# Mutating a nanobody against a bacterial PIN domain-containing protein

The target, a bacterial PIN domain-containing protein: MTQTIIDTGPLVAFLNVRDSWHGWVLDQWQTVHPPLLTCEPVITEACFLLRNIYGGRNATMQLLARNILRLDFSLSLEYQAIQQLLERYESVPMSLADACLVRMAELYPNAQILTLDTDFHIYRKHQHQQIPLRIPDSLS

The starting nanobody, numbered sequentially along its chain: QLQLVESGGGLVQAGGSMRLSCAASGSFTDIYAGWHRQAPGKQRELVAAIIVTAIYYDDSVKGRFTISRDNTKNTVYLQMNSLKVEDTAVYYCARLFGSRRSYLYWGQGTQVTVSS

The two are predicted to dock like this:
Amino acid sequence: MTQTIIDTGPLVAFLNVRDSWHGWVLDQWQTVHPPLLTCEPVITEACFLLRNIYGGRNATMQLLARNILRLDFSLSLEYQAIQQLLERYESVPMSLADACLVRMAELYPNAQILTLDTDFHIYRKHQHQQIPLRIPDSLS
Amino acid sequence: QLQLVESGGGLVQAGGSMRLSCAASGSFTDIYAGWHRQAPGKQRELVAAIIVTAIYYDDSVKGRFTISRDNTKNTVYLQMNSLKVEDTAVYYCARLFGSRRSYLYWGQGTQVTVSS
Repeated sequence: MTQTIIDTGPLVAFLNVRDSWHGWVLDQWQTVHPPLLTCEPVITEACFLLRNIYGGRNATMQLLARNILRLDFSLSLEYQAIQQLLERYESVPMSLADACLVRMAELYPNAQILTLDTDFHIYRKHQHQQIPLRIPDSLS
Repeated sequence: QLQLVESGGGLVQAGGSMRLSCAASGSFTDIYAGWHRQAPGKQRELVAAIIVTAIYYDDSVKGRFTISRDNTKNTVYLQMNSLKVEDTAVYYCARLFGSRRSYLYWGQGTQVTVSS
């Protein structure tokens, strides 16, 4: 069973119906196996990006409360691996959220990352392996 | 598995009204409830949505269509007033619940035909 790790872009596109990727994200959500895994930095980014959308932050929290998303990452346990990823990809540059998502892909060997960010074509898990992505064909 | 039962479609004259219904078995509260439509030869487009408590309408239907939810019947409605020929399409509801029902579910579609 393939697990899906969700990035900030698709999460925001799901909750913001005016996002040009909203329809694409709905189609992906139809086929992925819930709950979708994510991390606190992604939630922080989503709440910031949705701050001017009525009810956007509350809706983000409801996705967690209703077990649509699951937080399944501990920065306190993983900070050394995260530091190494941030150093390796400093010139991209890699965000904290991106580093956490890459580390989650290392911890779940059958996972794919649902993203709208083409930087995930650059990142590698376990230093050398391509990360399975669910990303629009036009961004491949 | 949970299924969505769409009803209320059919033939109506331009200027008329129609209400679509999307019922689900059980007693679940939506995170997302949306109505989409697809006209022949066109891509499916969002018409209206409820996300938790926020309501969105596409500009082409704003002021004419109203999305609502009856939690006691676990049913989402689309009230369509002042219908135009260009509203002719197959209408699909999409609903996302939570907890044990965390998949996105789509209905089978219901035809709405607006005659001049």

All structures and binding outcomes here were computed, and none was checked by experiment.

## D to E at position 30

The first candidate changed D to E at position 30 in CDR1, and the predicted verdict was an equivalent binder. D30 had only grazed the target's R66, whereas E30 made a backbone hydrogen bond to it. The pose also shifted, moving the binder's I31 from the target's Q62 and R66 onto F14 and W29. Gains and losses may have cancelled, and the mutation was not kept.

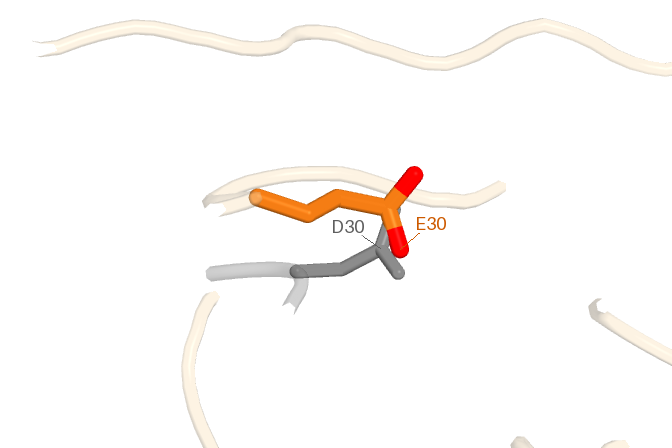
D to E at position 30, with the old side chain gray and the new one orange; target residues, blue in close-ups, are too distant to appear. Throughout, dashed lines are the polar contacts of just the one model drawn; the description keeps to bonds found in a majority of the models.

## Y to R at position 56

Against the target, Y to R at position 56 was predicted to perform worse than the best design so far, still the starting sequence. In CDR2, Y56 had rested against the target's V17 and R18. An arginine there might be repelled by R18, but the candidate had no reliable pose to confirm that.

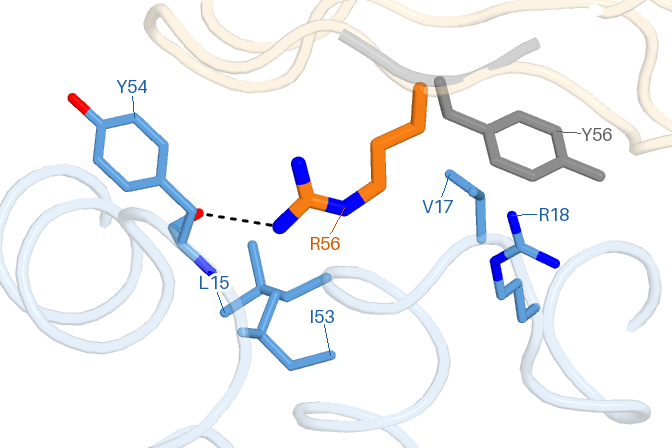
Y to R at position 56, with target residues including V17 and R18.

## Y to F at 32, I to T at 51, G to P at 98, Y to W at 103

With these four mutations, spread over all three CDRs, the modelled binder held the target far less firmly. Its Y32 and Y103 had hydrogen-bonded to the target's H22 and H33, I51 had touched L15 and V17, and G98 had made little contact. Losing hydroxyls, making position 51 polar or stiffening CDR3 could each have hurt, but the new pose was uncertain and the effects were inseparable.

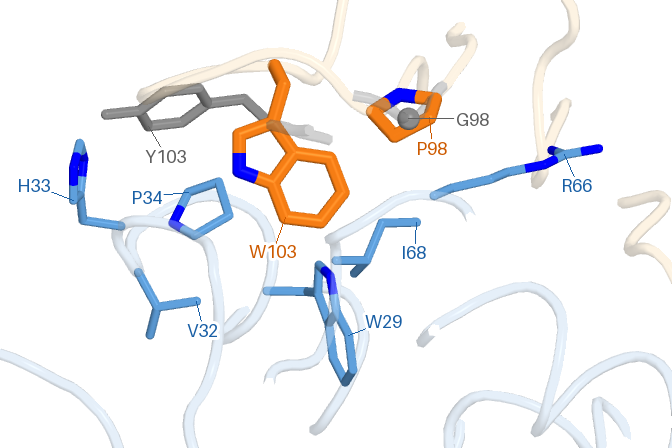
Y to W at 103 and G to P at 98, near the target's W29, H33, P34 and I68.

## I to L at position 51

Changing I to L at position 51 was expected to leave the nanobody less able to bind. This CDR2 isoleucine had sat against the target's L15 and V17, and the leucine candidate could not be placed with confidence. Both side chains are hydrophobic and equal in size, so the position of the branch probably mattered.

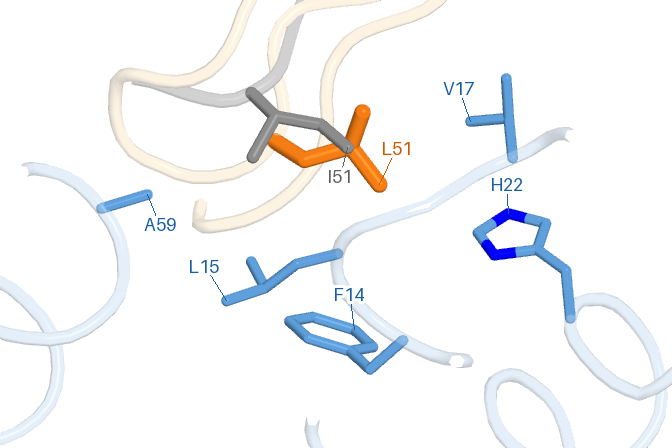
I to L at position 51, beside the target's F14, L15 and V17.

## I to D at 31, I to V at 51, T to I at 53, Y to M at 103

Modelling these four mutations suggested poorer binding. The binder's I31 had leaned on the target's Q62, R66 and I68, and positions 51 and 103 also made contacts, while T53 had no steady partner. Burying an aspartate near the target's I68 could be costly, though no dependable pose emerged and no single mutation could be blamed.

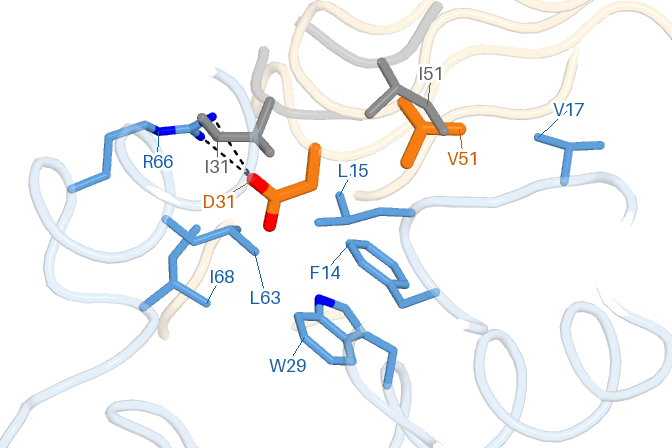
I to D at 31 and I to V at 51, near the target's F14, L15, V17 and I68.

## I to W at 31, T to M at 53, S to E at 99, S to H at 102

With this set, predicted binding weakened sharply. In CDR3, S99 had shared a backbone hydrogen bond with the target's R66, and S102 had touched P34. Every replacement was larger, so crowding was plausible, but the new contacts could not be established.

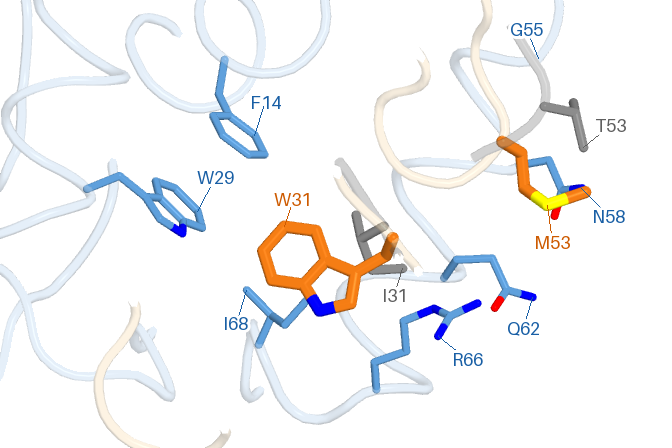
I to W at 31 and T to M at 53, near the target's F14, W29, N58 and R66.

## I to Y at 31, Y to L at 56, S to L at 99 and 102

For this combination, the computed verdict was a badly impaired binder. All four original residues had contacted the target, and their replacements gave no trustworthy pose. Extra hydrophobic bulk at these sites was apparently no substitute for fit. The starting sequence remained the best design so far.

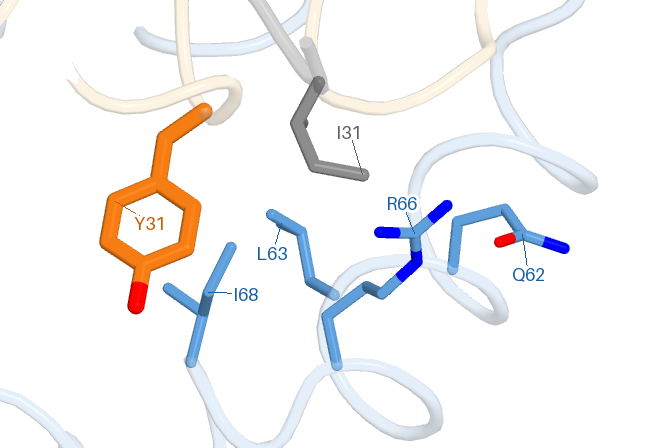
I to Y at position 31, with the target's Q62, L63, R66 and I68.

## G to F at position 98

The candidate with G to F at position 98 performed better in the prediction than the best design so far. G98 in CDR3 had barely reached the target's R66 and I68, whereas the ring packed against W29, P34, L36 and I68. It probably helped by covering a hydrophobic patch that glycine could not. The pose shifted too, bringing the binder's I31 and I51 onto the target's F14. F98 was carried forward.

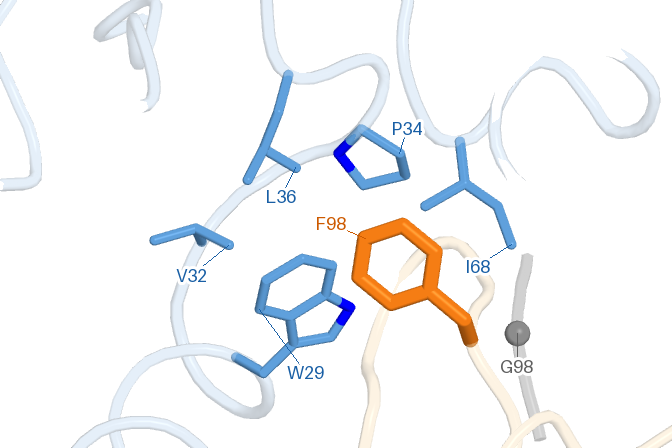
G to F at position 98, with the old binder laid onto the new pose, near the target's W29, P34, L36 and I68.

## V to L at 52, T to D at 53, I to T at 55, F to G at 98

With these mutations, the binder was predicted to hold the target less firmly. Restoring G98 gave up the ring's packing. In CDR2, D53 lost threonine's hydrogen bonds to the target's G55, N58 and A59, and T55 let go of its Y54, while L52 traded L63 for R66. Losses in either loop could have accounted for the decline.

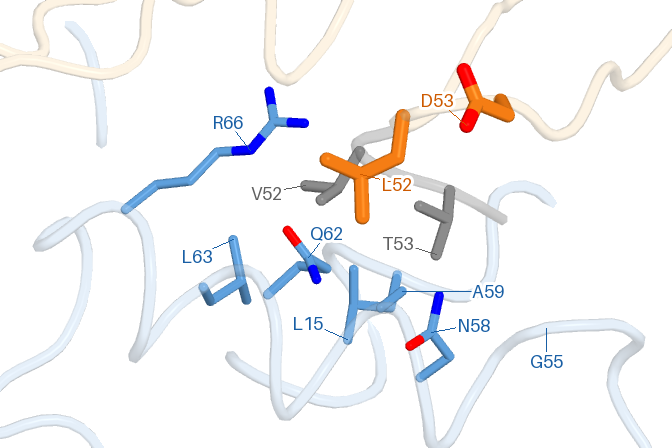
V to L at 52 and T to D at 53, near the target's N58, A59, Q62 and R66.

## V to L at 52, T to G at 53, F to G at 98, R to G at 100

This candidate was expected to be less able to bind. L52 kept valine's partners and added the target's R66, but the glycines at 53 and 98 lost the hydrogen bonds and ring packing. The binder's R100 had only brushed the target's H33. Three new glycines may also have loosened the loops.

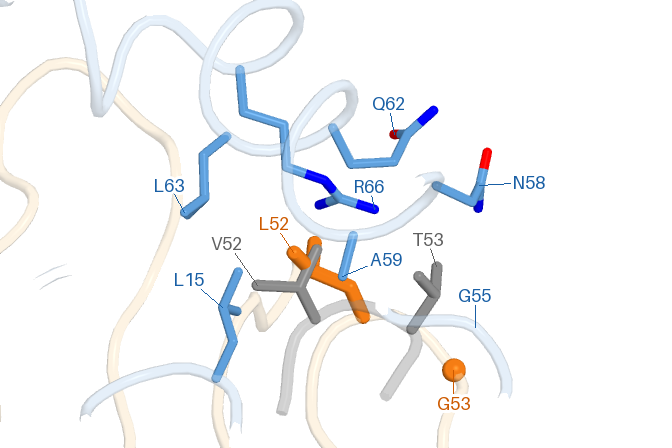
V to L at 52 and T to G at 53, near the target's A59, Q62, L63 and R66.

## T to D at position 53

Modelling T to D at position 53 alone suggested roughly unchanged binding. Threonine's hydrogen bonds disappeared, as did the hold of the binder's I55 on the target's Y54, while the binder's L104 gained the target's L26. That gain may have offset the losses. The best design so far kept T53.

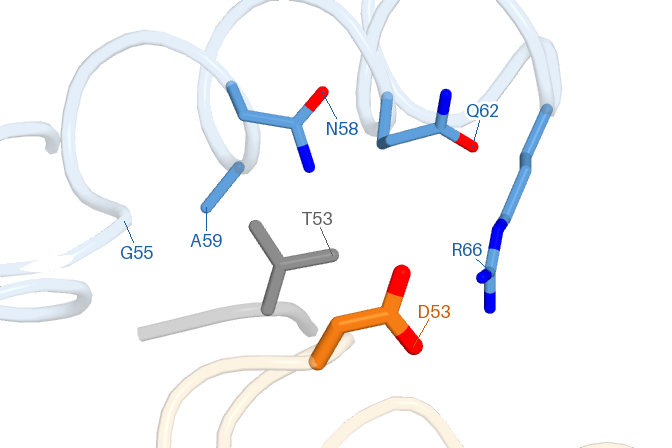
T to D at position 53, near the target's G55, N58, A59 and R66.

## L to Y at position 104

With L to Y at position 104, predicted binding improved. This CDR3 leucine had packed only against the target's Q30, whereas tyrosine reached both L26 and Q30, one helical turn apart. The longer, flat side chain seemed better suited to that face of the helix. Y104 was kept alongside F98.

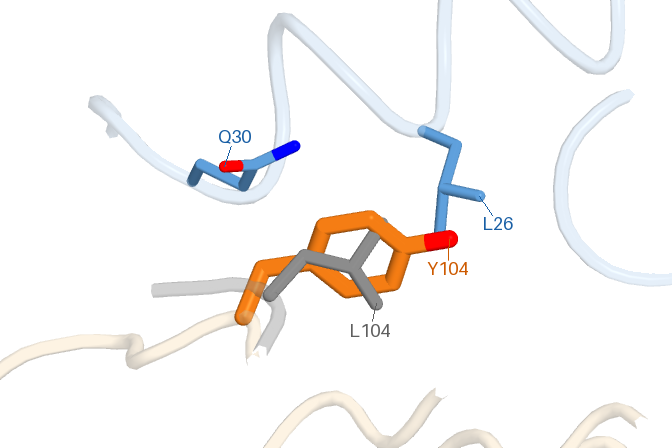
L to Y at position 104, with the target's L26 and Q30.

## T to D at position 53, alongside Y104

T to D at position 53 came up again on the new background, and the predicted verdict was a severely impaired binder. D53 made no steady contact, and the binder's I55 again released the target's Y54. This time nothing was gained in exchange, but such similar losses did not fully explain so different an outcome.

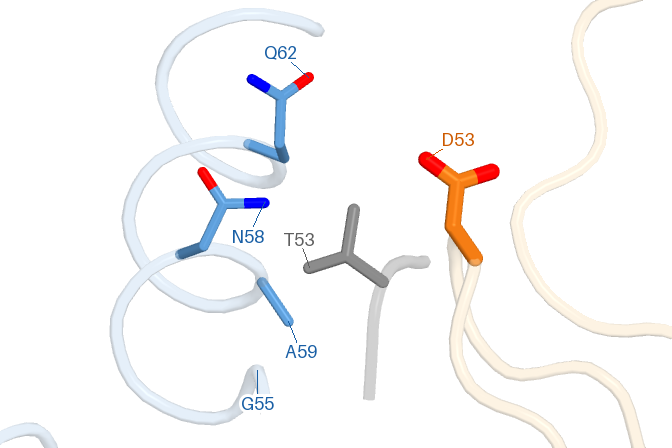
T to D at position 53, with the target's G55, N58, A59 and Q62.

## L to R at position 96

Against the target, L to R at position 96 was computed to perform far worse than the best design so far. L96 in CDR3 had nestled against the target's F14 and W29. Arginine left both for L26, and the binder's I31 also lost the target's W29. A charged side chain was probably a poor match for this aromatic surface.

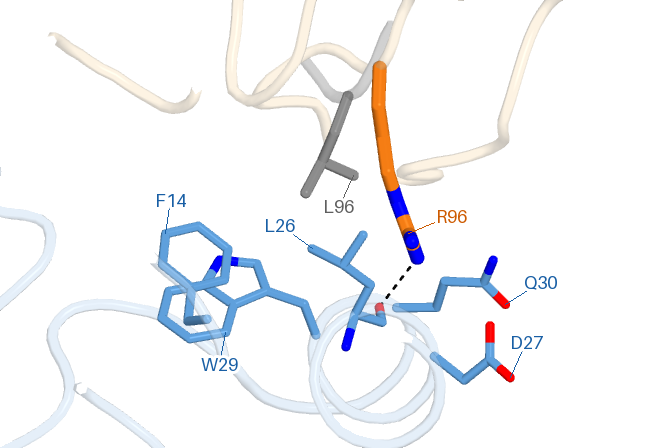
L to R at position 96, near the target's F14, L26 and W29.

## V to I at 52, A to L at 54, Y to L at 57, F to V at 98

With these four mutations, the modelled binder held the target more firmly. L54 packed against the target's L15, G55 and A59, which alanine had only skimmed. I52 kept valine's partners, L57 made no steady contact, and V98 touched the target's W29 as well as P34 and I68, the two that F98 had still held. Broader hydrophobic packing may have outweighed hydrogen bonds lost by the binder's D30 and T53, though no mutation was tested alone. All four were kept.

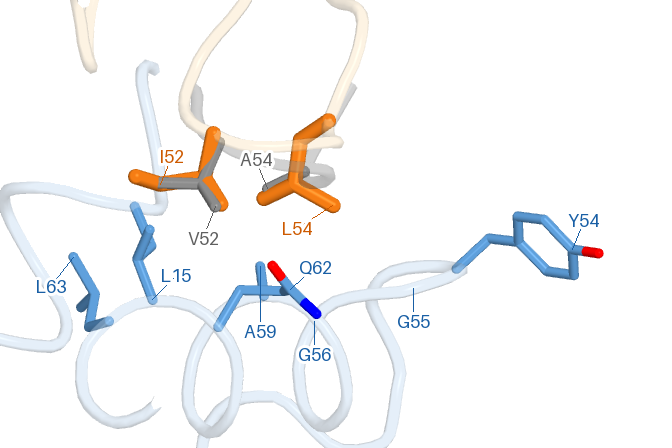
V to I at 52 and A to L at 54, near the target's L15, G55, A59 and L63.

## S to K at position 102

Changing S to K at position 102 was expected to leave the nanobody much less able to bind. This CDR3 serine had sat against the target's W29. Lysine found no steady partner, and the binder's L96 lost the target's F14, although I52 picked it up. The long, charged side chain may have unsettled the loop, and it was not kept.

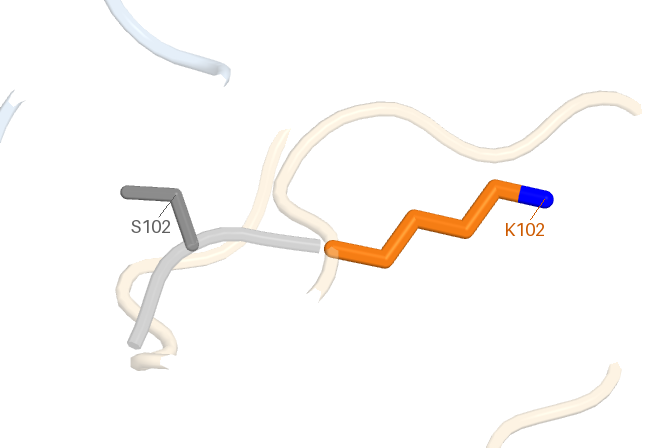
S to K at position 102, with the old binder laid onto the new pose and no target residue near enough to draw.

## What this target wants from a binder

The best design overall carried I52, L54, L57, V98 and Y104, and was predicted to bind far better than the start, with a confidently modelled interface.

Its sequence: QLQLVESGGGLVQAGGSMRLSCAASGSFTDIYAGWHRQAPGKQRELVAAIIITLIYLDDSVKGRFTISRDNTKNTVYLQMNSLKVEDTAVYYCARLFVSRRSYYYWGQGTQVTVSS

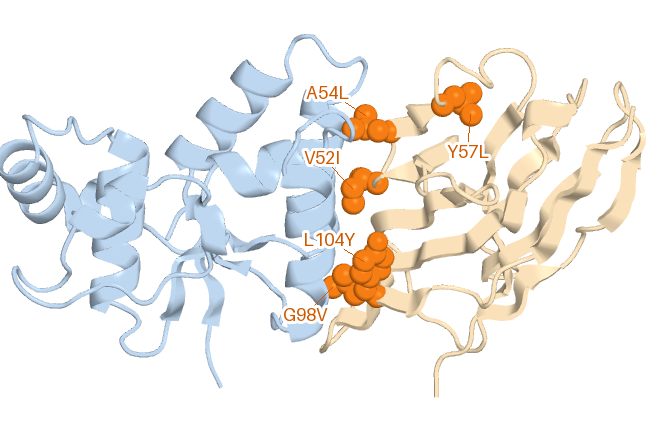
The final complex, with the target pale blue, the binder pale orange and side chains that differ from the start as orange spheres.

The predictions favored well-fitted hydrophobic side chains on two adjoining surfaces. The binder's I31, L96 and V98 covered the target's F14, W29, P34 and I68, and position 98 did better with phenylalanine or, among other mutations, valine than with glycine. In CDR2, I51, I52 and L54 covered the target's L15, V17, A59 and L63. Tyrosines suited the flanks, at 56 against the target's V17 and at 104 along its L26, D27 and Q30.

The predictions disfavored positive charge at binder positions 56, 96 and 102, and even leucine at 51. Threonine was the safer choice at 53, where aspartate was tolerated in one background and very costly in another.